Engineer: The target is the SprT-like domain-containing protein from a Chloroflexota bacterium.

Target sequence: MVKPLRYRTRPNLSGLCEFDVGRIIVRVPEPFRPFNELVYISARRKPGAGMKFAWAAEKVRFRTRRDVLRFVYLHEWLHWYLREMQGRRSGAETACDRFALRNFRRRQVTVDDALEALEGTRMLPVSDPFGLAA

Starting binder: MPPVVDRAAVRRLARRFPRLPIRGRRDRDGGVLTVTVDLDEAFAEFARFLRAELRRARRARRAGRISPADLLTVEEAGRTLSNMLLNALRPF

A model of the two together, with the target as the first chain:
């Protein structure tokens, strides 16, 4: 059995989506200690530069156990959403991190927030939350 | 005449699922807190019904048998479920 290791190089941000059973697992170190982590939110060409590897990253402080749970869950939830609802698995890692980064501190998160983070990739219309387009 | 979308039933079903026990299971084992959420399991009770209703509603919309507002109601029920699954860990 091979599970995706989305955070294998970032041991404090550990989680996965078990696609075969539709399960999200989030692992948080205990005792918890606050930490900083680089989050890469874009891997696209810069306008007018012609570069293929324009990376944008943010240094994010994870102050509490809850911050990690929320961040990793949103990241893995978007993988689940893409696979189950839209039949897609590839090309989404920076979008999943972008979604999590924008939203992990917010009280409420919606499907529209996920679709916004996916903007610029091929996505189903906003009015099709289950990916069941005819 | 084929069955049309029962908007009230879809809305009632969607409202009933804020009470689903979609909470992360918590296990503490040897210096790691593991939280597990079973999305397919939580989804299964609602998903078969909703997918059938969405397919039926879309066919009916294309045939002009229901309004755009009727289709939107069914789609909003699906959005409601997705939002509940998104926020399964917010009580932590």
């Amino acid at each position: 059995m091979v599970k995706p290791l989305r955070y294998r190089t970032r041991p404090n941000l550990s989680g996965l989506c078990e696609f075969d059973v539709g399960r999200i697992i989030v692992r948080v170190p205990e005792p918890f200690r606050p930490f900083n982590e680089l989050v890469y939110i874009s891997a696209r060409r810069k306008p007018g530069a012609g570069m293929k590897f324009a990376w944008a990253a943010e240094k994010v402080r994870f102050r509490t156990r809850r911050d990690v749970l929320r961040f990793v869950y949103l990241h893995e939830w978007l993988h689940w959403y893409l696979r189950e609802m839209q039949g897609r698995r590839s090309g989404a890692e920076t979008a999943c991190d972008r979604f999590a980064l924008r939203n992990f501190r917010r009280r409420q998160v919606t499907v529209d927030d996920a679709l916004e983070a996916l903007e610029g990739t091929r996505m189903l219309p906003v009015s099709d939350p289950f990916g069941l387009a005819a | 005449m084929p069955p049309v979308v029962d908007r009230a039933a879809v809305r009632r079903l969607a409202r009933r699922f804020p009470r689903l026990p979609i909470r992360g299971r918590r296990d503490r084992d040897g210096g790691v807190l593991t939280v597990t959420v079973d999305l397919d399991e939580a989804f299964a009770e609602f998903a078969r019904f909703l997918r059938a209703e969405l397919r039926r509603a879309r066919r009916a919309r294309r045939a002009g048998r229901i309004s755009p507002a009727d289709l939107l109601t069914v789609e909003e029920a699906g959005r409601t479920l997705s939002n509940m699954l998104l926020n399964a860990l917010r009580p932590f």

Analyst: All structures and outcomes here are computed predictions, with no binding measurements behind them.

Engineer: What does R79N/L86Y do to the starting binder?

Analyst: Computed binding goes down sharply. In the binder's third helix, R79 forms a salt bridge with target D112, and L86 nestles among target W77, F99, V109, T110 and V111. With both changed, the binder has no reliable placement. Lost charge pairing or crowding by tyrosine could be responsible.

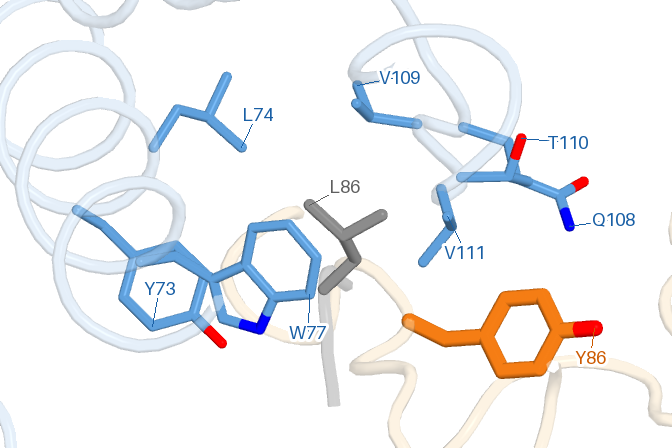
L86Y is shown with the old side chain in gray, the new in orange, and target residues including W77, V109 and V111 in blue. The close-ups each come from a single predicted structure, whose polar contacts are dashed; the discussion ignores those that don't recur across predictions.

Engineer: How does A14L/S82L compare with the start?

Analyst: The modelled interface improves greatly, and this becomes the parent sequence. Binder S82, in the third helix, only grazes target W77 and V111, whereas leucine lies against M85, V111 and F130, plausibly filling a hydrophobic gap. The binder's second helix also engages: R51 hydrogen-bonds to the backbone of target M85, and R55 meets target L132. Position 14, in the first helix, makes no consistent contact either way. That points toward S82L, though the changes are not separated.

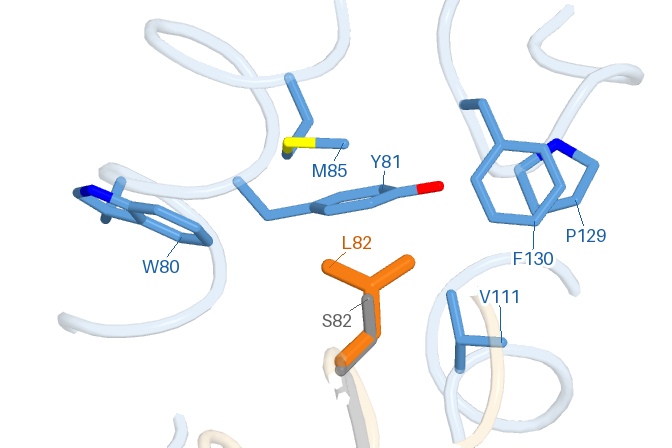
S82L is shown with target Y81, M85, V111 and F130.

Engineer: What about R28P/L86Y on that parent?

Analyst: It is predicted to bind much worse, with no dependable pose. Binder R28, in a loop, only brushes target E30, while L86 occupies the pocket around target L74, W77 and F99. Tyrosine again looks like a poor fit, but proline could also distort the loop.

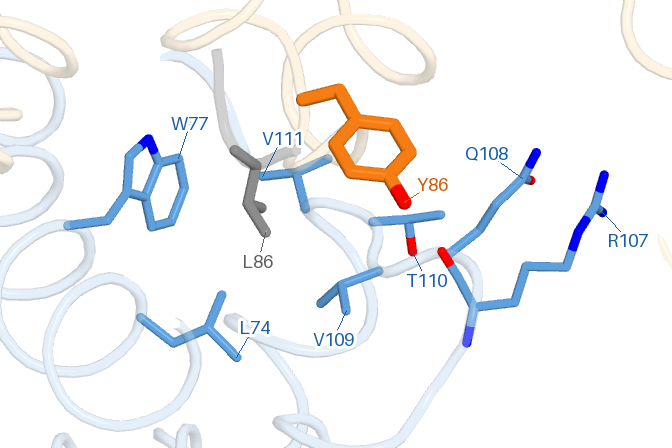
L86Y is overlaid on the parent pose beside target L74, W77 and V109.

Engineer: And L82D alone?

Analyst: The modelled interface deteriorates badly. Aspartate touches target W77, Y81 and V111 but gives up leucine's contacts with M85 and F130, and binder R51 loses its hydrogen bond to target M85. Placing a charge among these largely nonpolar side chains is probably costly.

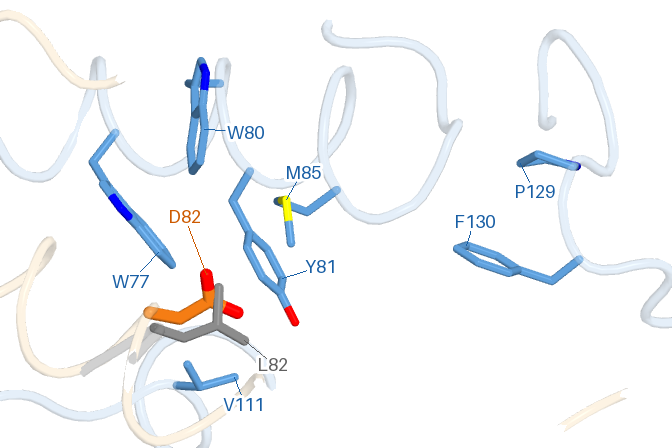
L82D is shown with target W77, Y81, M85, V111 and F130.

Engineer: What happens with T36I/R79M?

Analyst: Computed binding falls steeply, and the binder's placement becomes uncertain. In the parent, T36 on the second strand rests against target R23, and binder R79 pairs with target D112. Methionine cannot keep that salt bridge, but the strand change may contribute too.

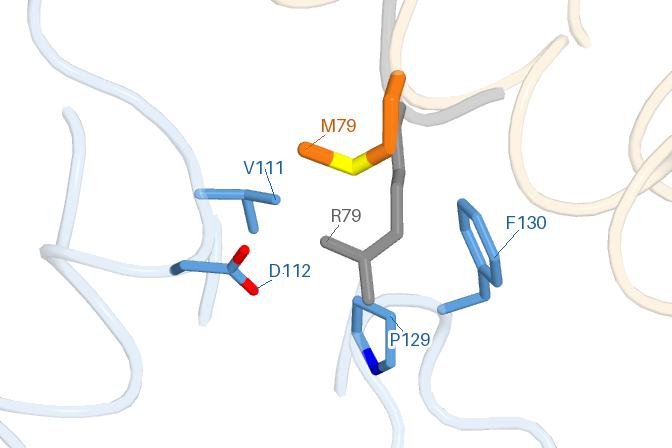
R79M is overlaid on the parent pose near target V111, D112 and F130.

Engineer: How does E75Y/A88L fare?

Analyst: Computed binding is about the same, so the parent sequence stays. Both changes lie in the third helix. Binder E75 touches target F130, while tyrosine contacts D128 and hydrogen-bonds to the S127 backbone. Position 88 only skims target Y73 with either side chain. Elsewhere, binder F43, F46 and L50 replace L54 and R55 against target F130 and L132, which looks like an even trade.

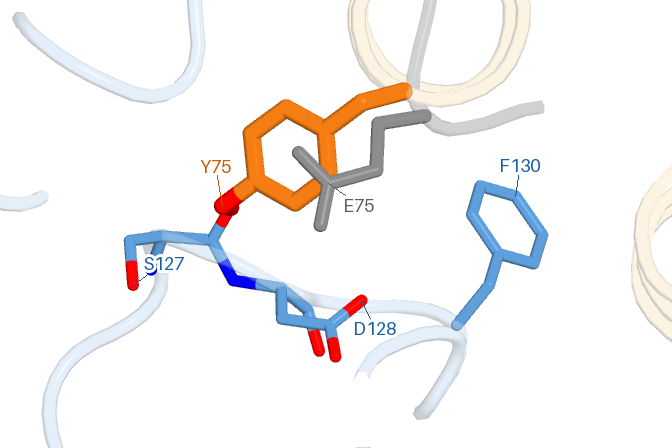
E75Y is shown with target S127, D128 and F130.

Engineer: And N83R?

Analyst: It is predicted to bind about equally well and is not kept. Binder N83, in the third helix, touches target T110 and hydrogen-bonds to the V111 backbone. Arginine has a backbone hydrogen bond to V111 and adds a salt bridge to target D112. However, binder R58 loses its bridge to target D128 as second-helix contacts rearrange, perhaps cancelling the gain.

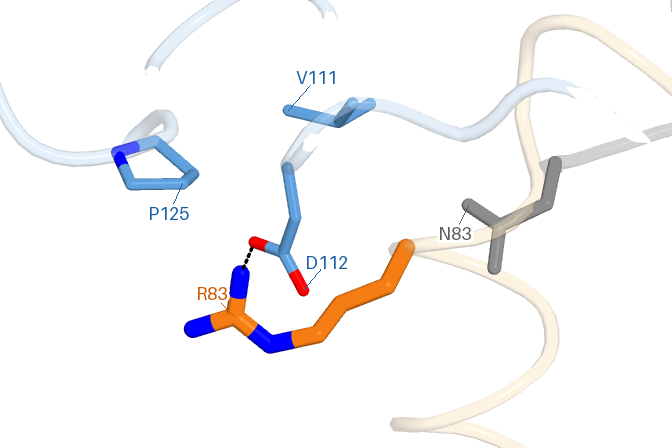
N83R is shown near target V111 and D112, with the parent overlaid on the new pose.

Engineer: What does R79M/L86I give?

Analyst: The modelled interface deteriorates severely, and the binder shifts. Its residue 79 loses the bridge to target D112 and moves against W77, V109, T110 and V111, much of leucine's former site. Binder I86 ends up by target R70 and L74, and several second-helix contacts disappear. Either change could drive the slippage.

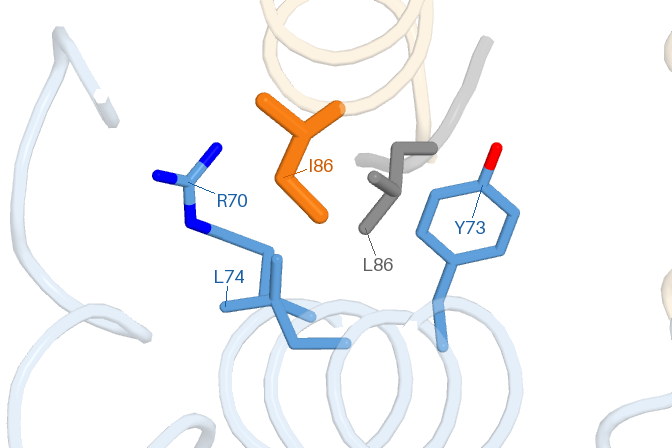
L86I is shown with target R70, Y73 and L74, with the parent overlaid on the new pose.

Engineer: What about R58K/N87Y?

Analyst: This candidate is predicted to bind far worse. In the second helix, lysine keeps R58's charge but not its salt bridge to target D128, and scarcely reaches target A133. In the third, tyrosine loses N87's hydrogen bond to the target V109 backbone and finds no lasting partner. Both losses may matter.

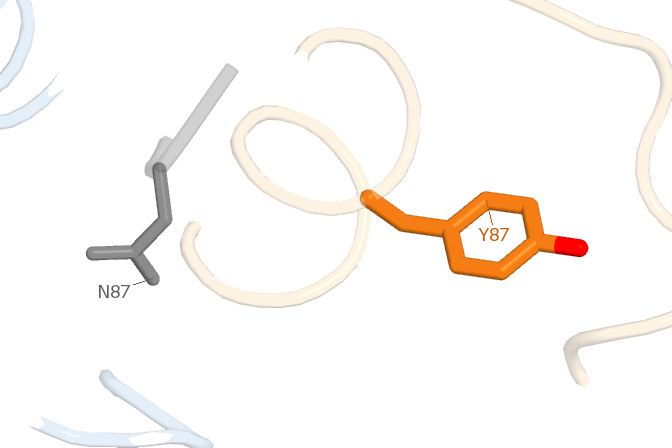
N87Y is shown with the parent overlaid on the new pose and no target residue near enough to draw.

Engineer: How does L86K do?

Analyst: Computed binding drops heavily, and no trustworthy pose emerges. This single change shows that binder position 86 matters in its own right. Leucine's pocket, lined by target L74, W77, F99 and V109, presumably offers little to compensate for burying a charge.

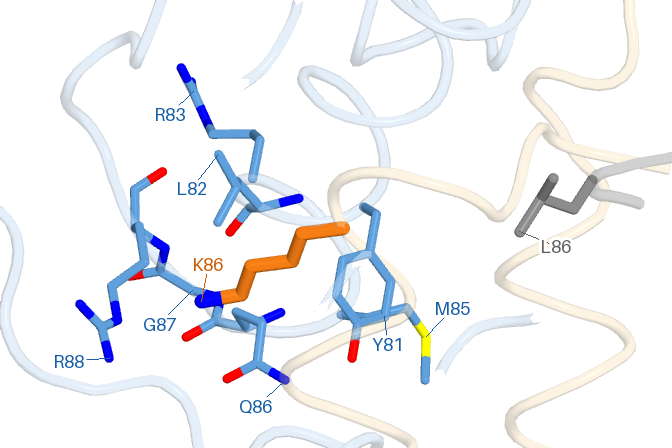
L86K is overlaid on the parent pose, with target Y81, M85 and Q86 among the residues drawn.

Engineer: And L86G?

Analyst: It too is predicted to bind much worse, without a settled placement. Glycine adds neither charge nor bulk, so the likely costs are an empty pocket and a less stable helix.

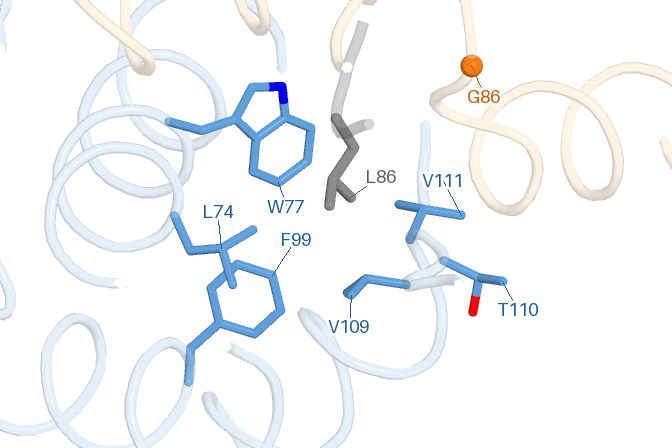
L86G is overlaid on the parent pose beside target L74, W77, F99 and V109.

Engineer: What comes of G31Y/E75V?

Analyst: The modelled interface deteriorates greatly, leaving the pose unresolved. In the parent, loop residue G31 shares a backbone hydrogen bond with target E30, and binder E75 touches target F130. Tyrosine may restrict the loop, and valine is a weak helix former, but their effects cannot be told apart.

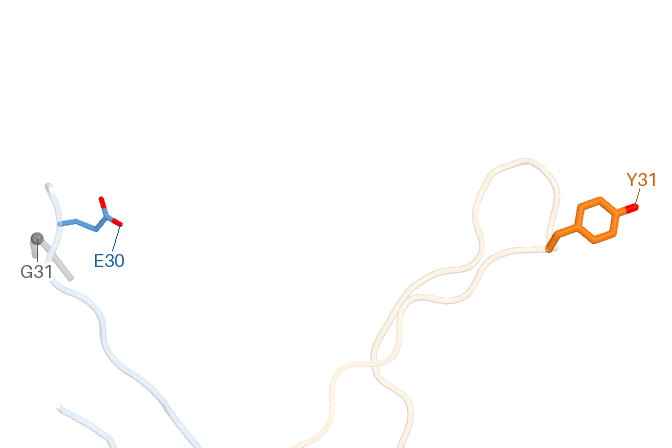
G31Y is overlaid on the parent pose next to target E30.

Engineer: How about G78W/L85I?

Analyst: Computed binding goes down a long way. In the third helix, G78 hardly reaches target F130, while tryptophan lies against target M85. Binder R51 switches from target M85 to E84, possibly displaced by the large ring. Isoleucine keeps binder L85's contact with target W80 and its backbone hydrogen bond to Y73. The contacts alone do not explain so large a loss.

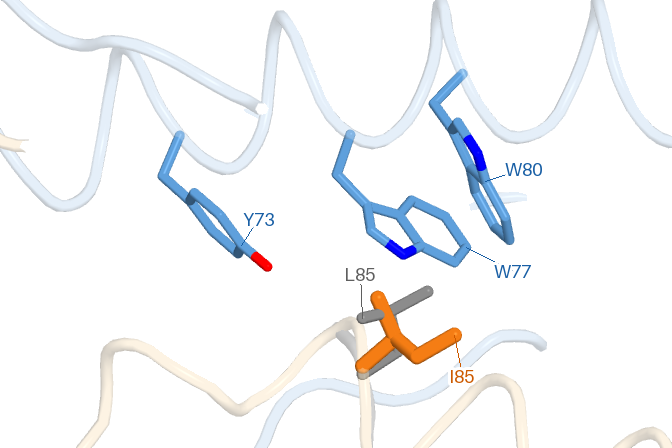
L85I is shown with target Y73, W77 and W80.

Engineer: What does L82R do?

Analyst: It is predicted to bind far worse. Arginine retains target F130 but loses M85 and V111, and binder R51, R55 and R58 lose contacts too. Taken with L82D, this suggests the patch prefers a hydrophobic side chain to a charge of either sign.

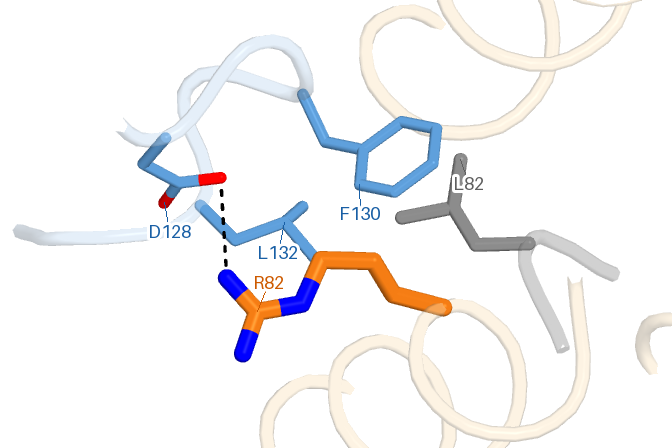
L82R is shown near target D128, F130 and L132, with the parent overlaid on the new pose.

Engineer: And T34E?

Analyst: Computed binding goes up, and this becomes the parent sequence. On the binder's second strand, T34 makes only glancing contact with target I25, V26 and R27. Glutamate lies along I25 and R27 and forms a salt bridge with R27, the likely source of the gain. The nearby binder loop also changes partners: D27 pairs with target R65, while G31 loses its hydrogen bond to target E30.

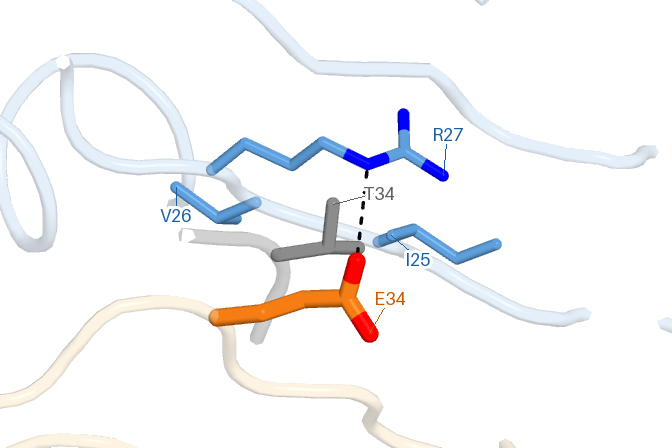
T34E is shown with target I25, V26 and R27.

Engineer: How does N83D compare with that parent?

Analyst: The modelled interface deteriorates, so the change is dropped. Aspartate keeps asparagine's contact with target T110 and its hydrogen bond to the V111 backbone, though binder V32 and R51 lose contacts elsewhere. Repulsion from nearby target D112 is a possible cause, consistent with arginine being tolerated here.

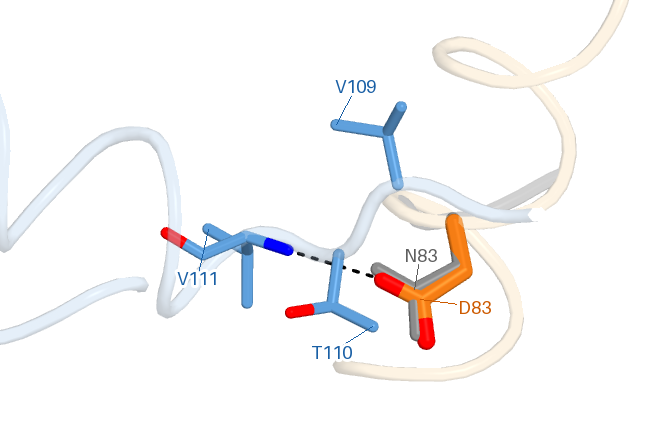
N83D is shown with target V109, T110 and V111.

Engineer: Which candidate is best overall?

Analyst: The one carrying A14L/T34E/S82L, which is predicted to bind far better than the start and has a confidently modelled interface.

Its sequence: MPPVVDRAAVRRLLRRFPRLPIRGRRDRDGGVLEVTVDLDEAFAEFARFLRAELRRARRARRAGRISPADLLTVEEAGRTLLNMLLNALRPF

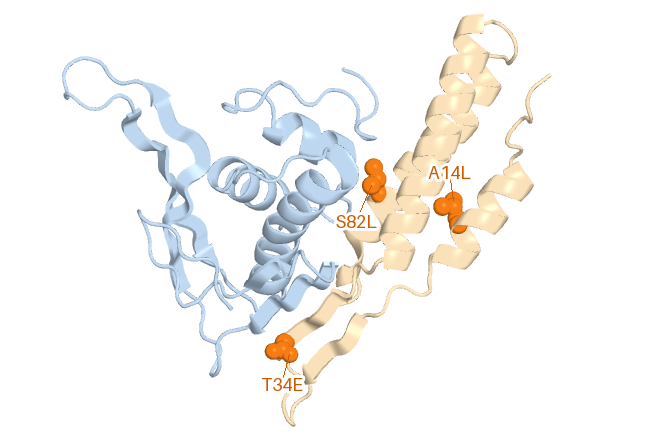
The final complex is shown with the target in pale blue, the binder in pale orange and the A14L/T34E/S82L side chains as orange spheres.

Engineer: What does this target want from a binder?

Analyst: The predictions favor a helix that presents two leucines: binder L86 in the pocket of target L74, W77, F99 and V109, and binder L82 against target Y81, M85, V111 and F130. They also favor strand pairing, with binder L33, V35, V37 and L39 hydrogen-bonding through their backbones to target V28, V26, I24 and G22, and a glutamate at binder 34 meeting target R27.

Around that core, they favor keeping binder R79 and R58 opposite target D112 and D128, and binder N87 at the target V109 backbone, although these are only ever changed alongside other residues. Binder position 83 accepts asparagine or arginine.

They disfavor either charge at binder 82, lysine or glycine at 86, and aspartate at 83. Tyrosine and isoleucine at 86 also look unpromising, on the weaker evidence of paired changes.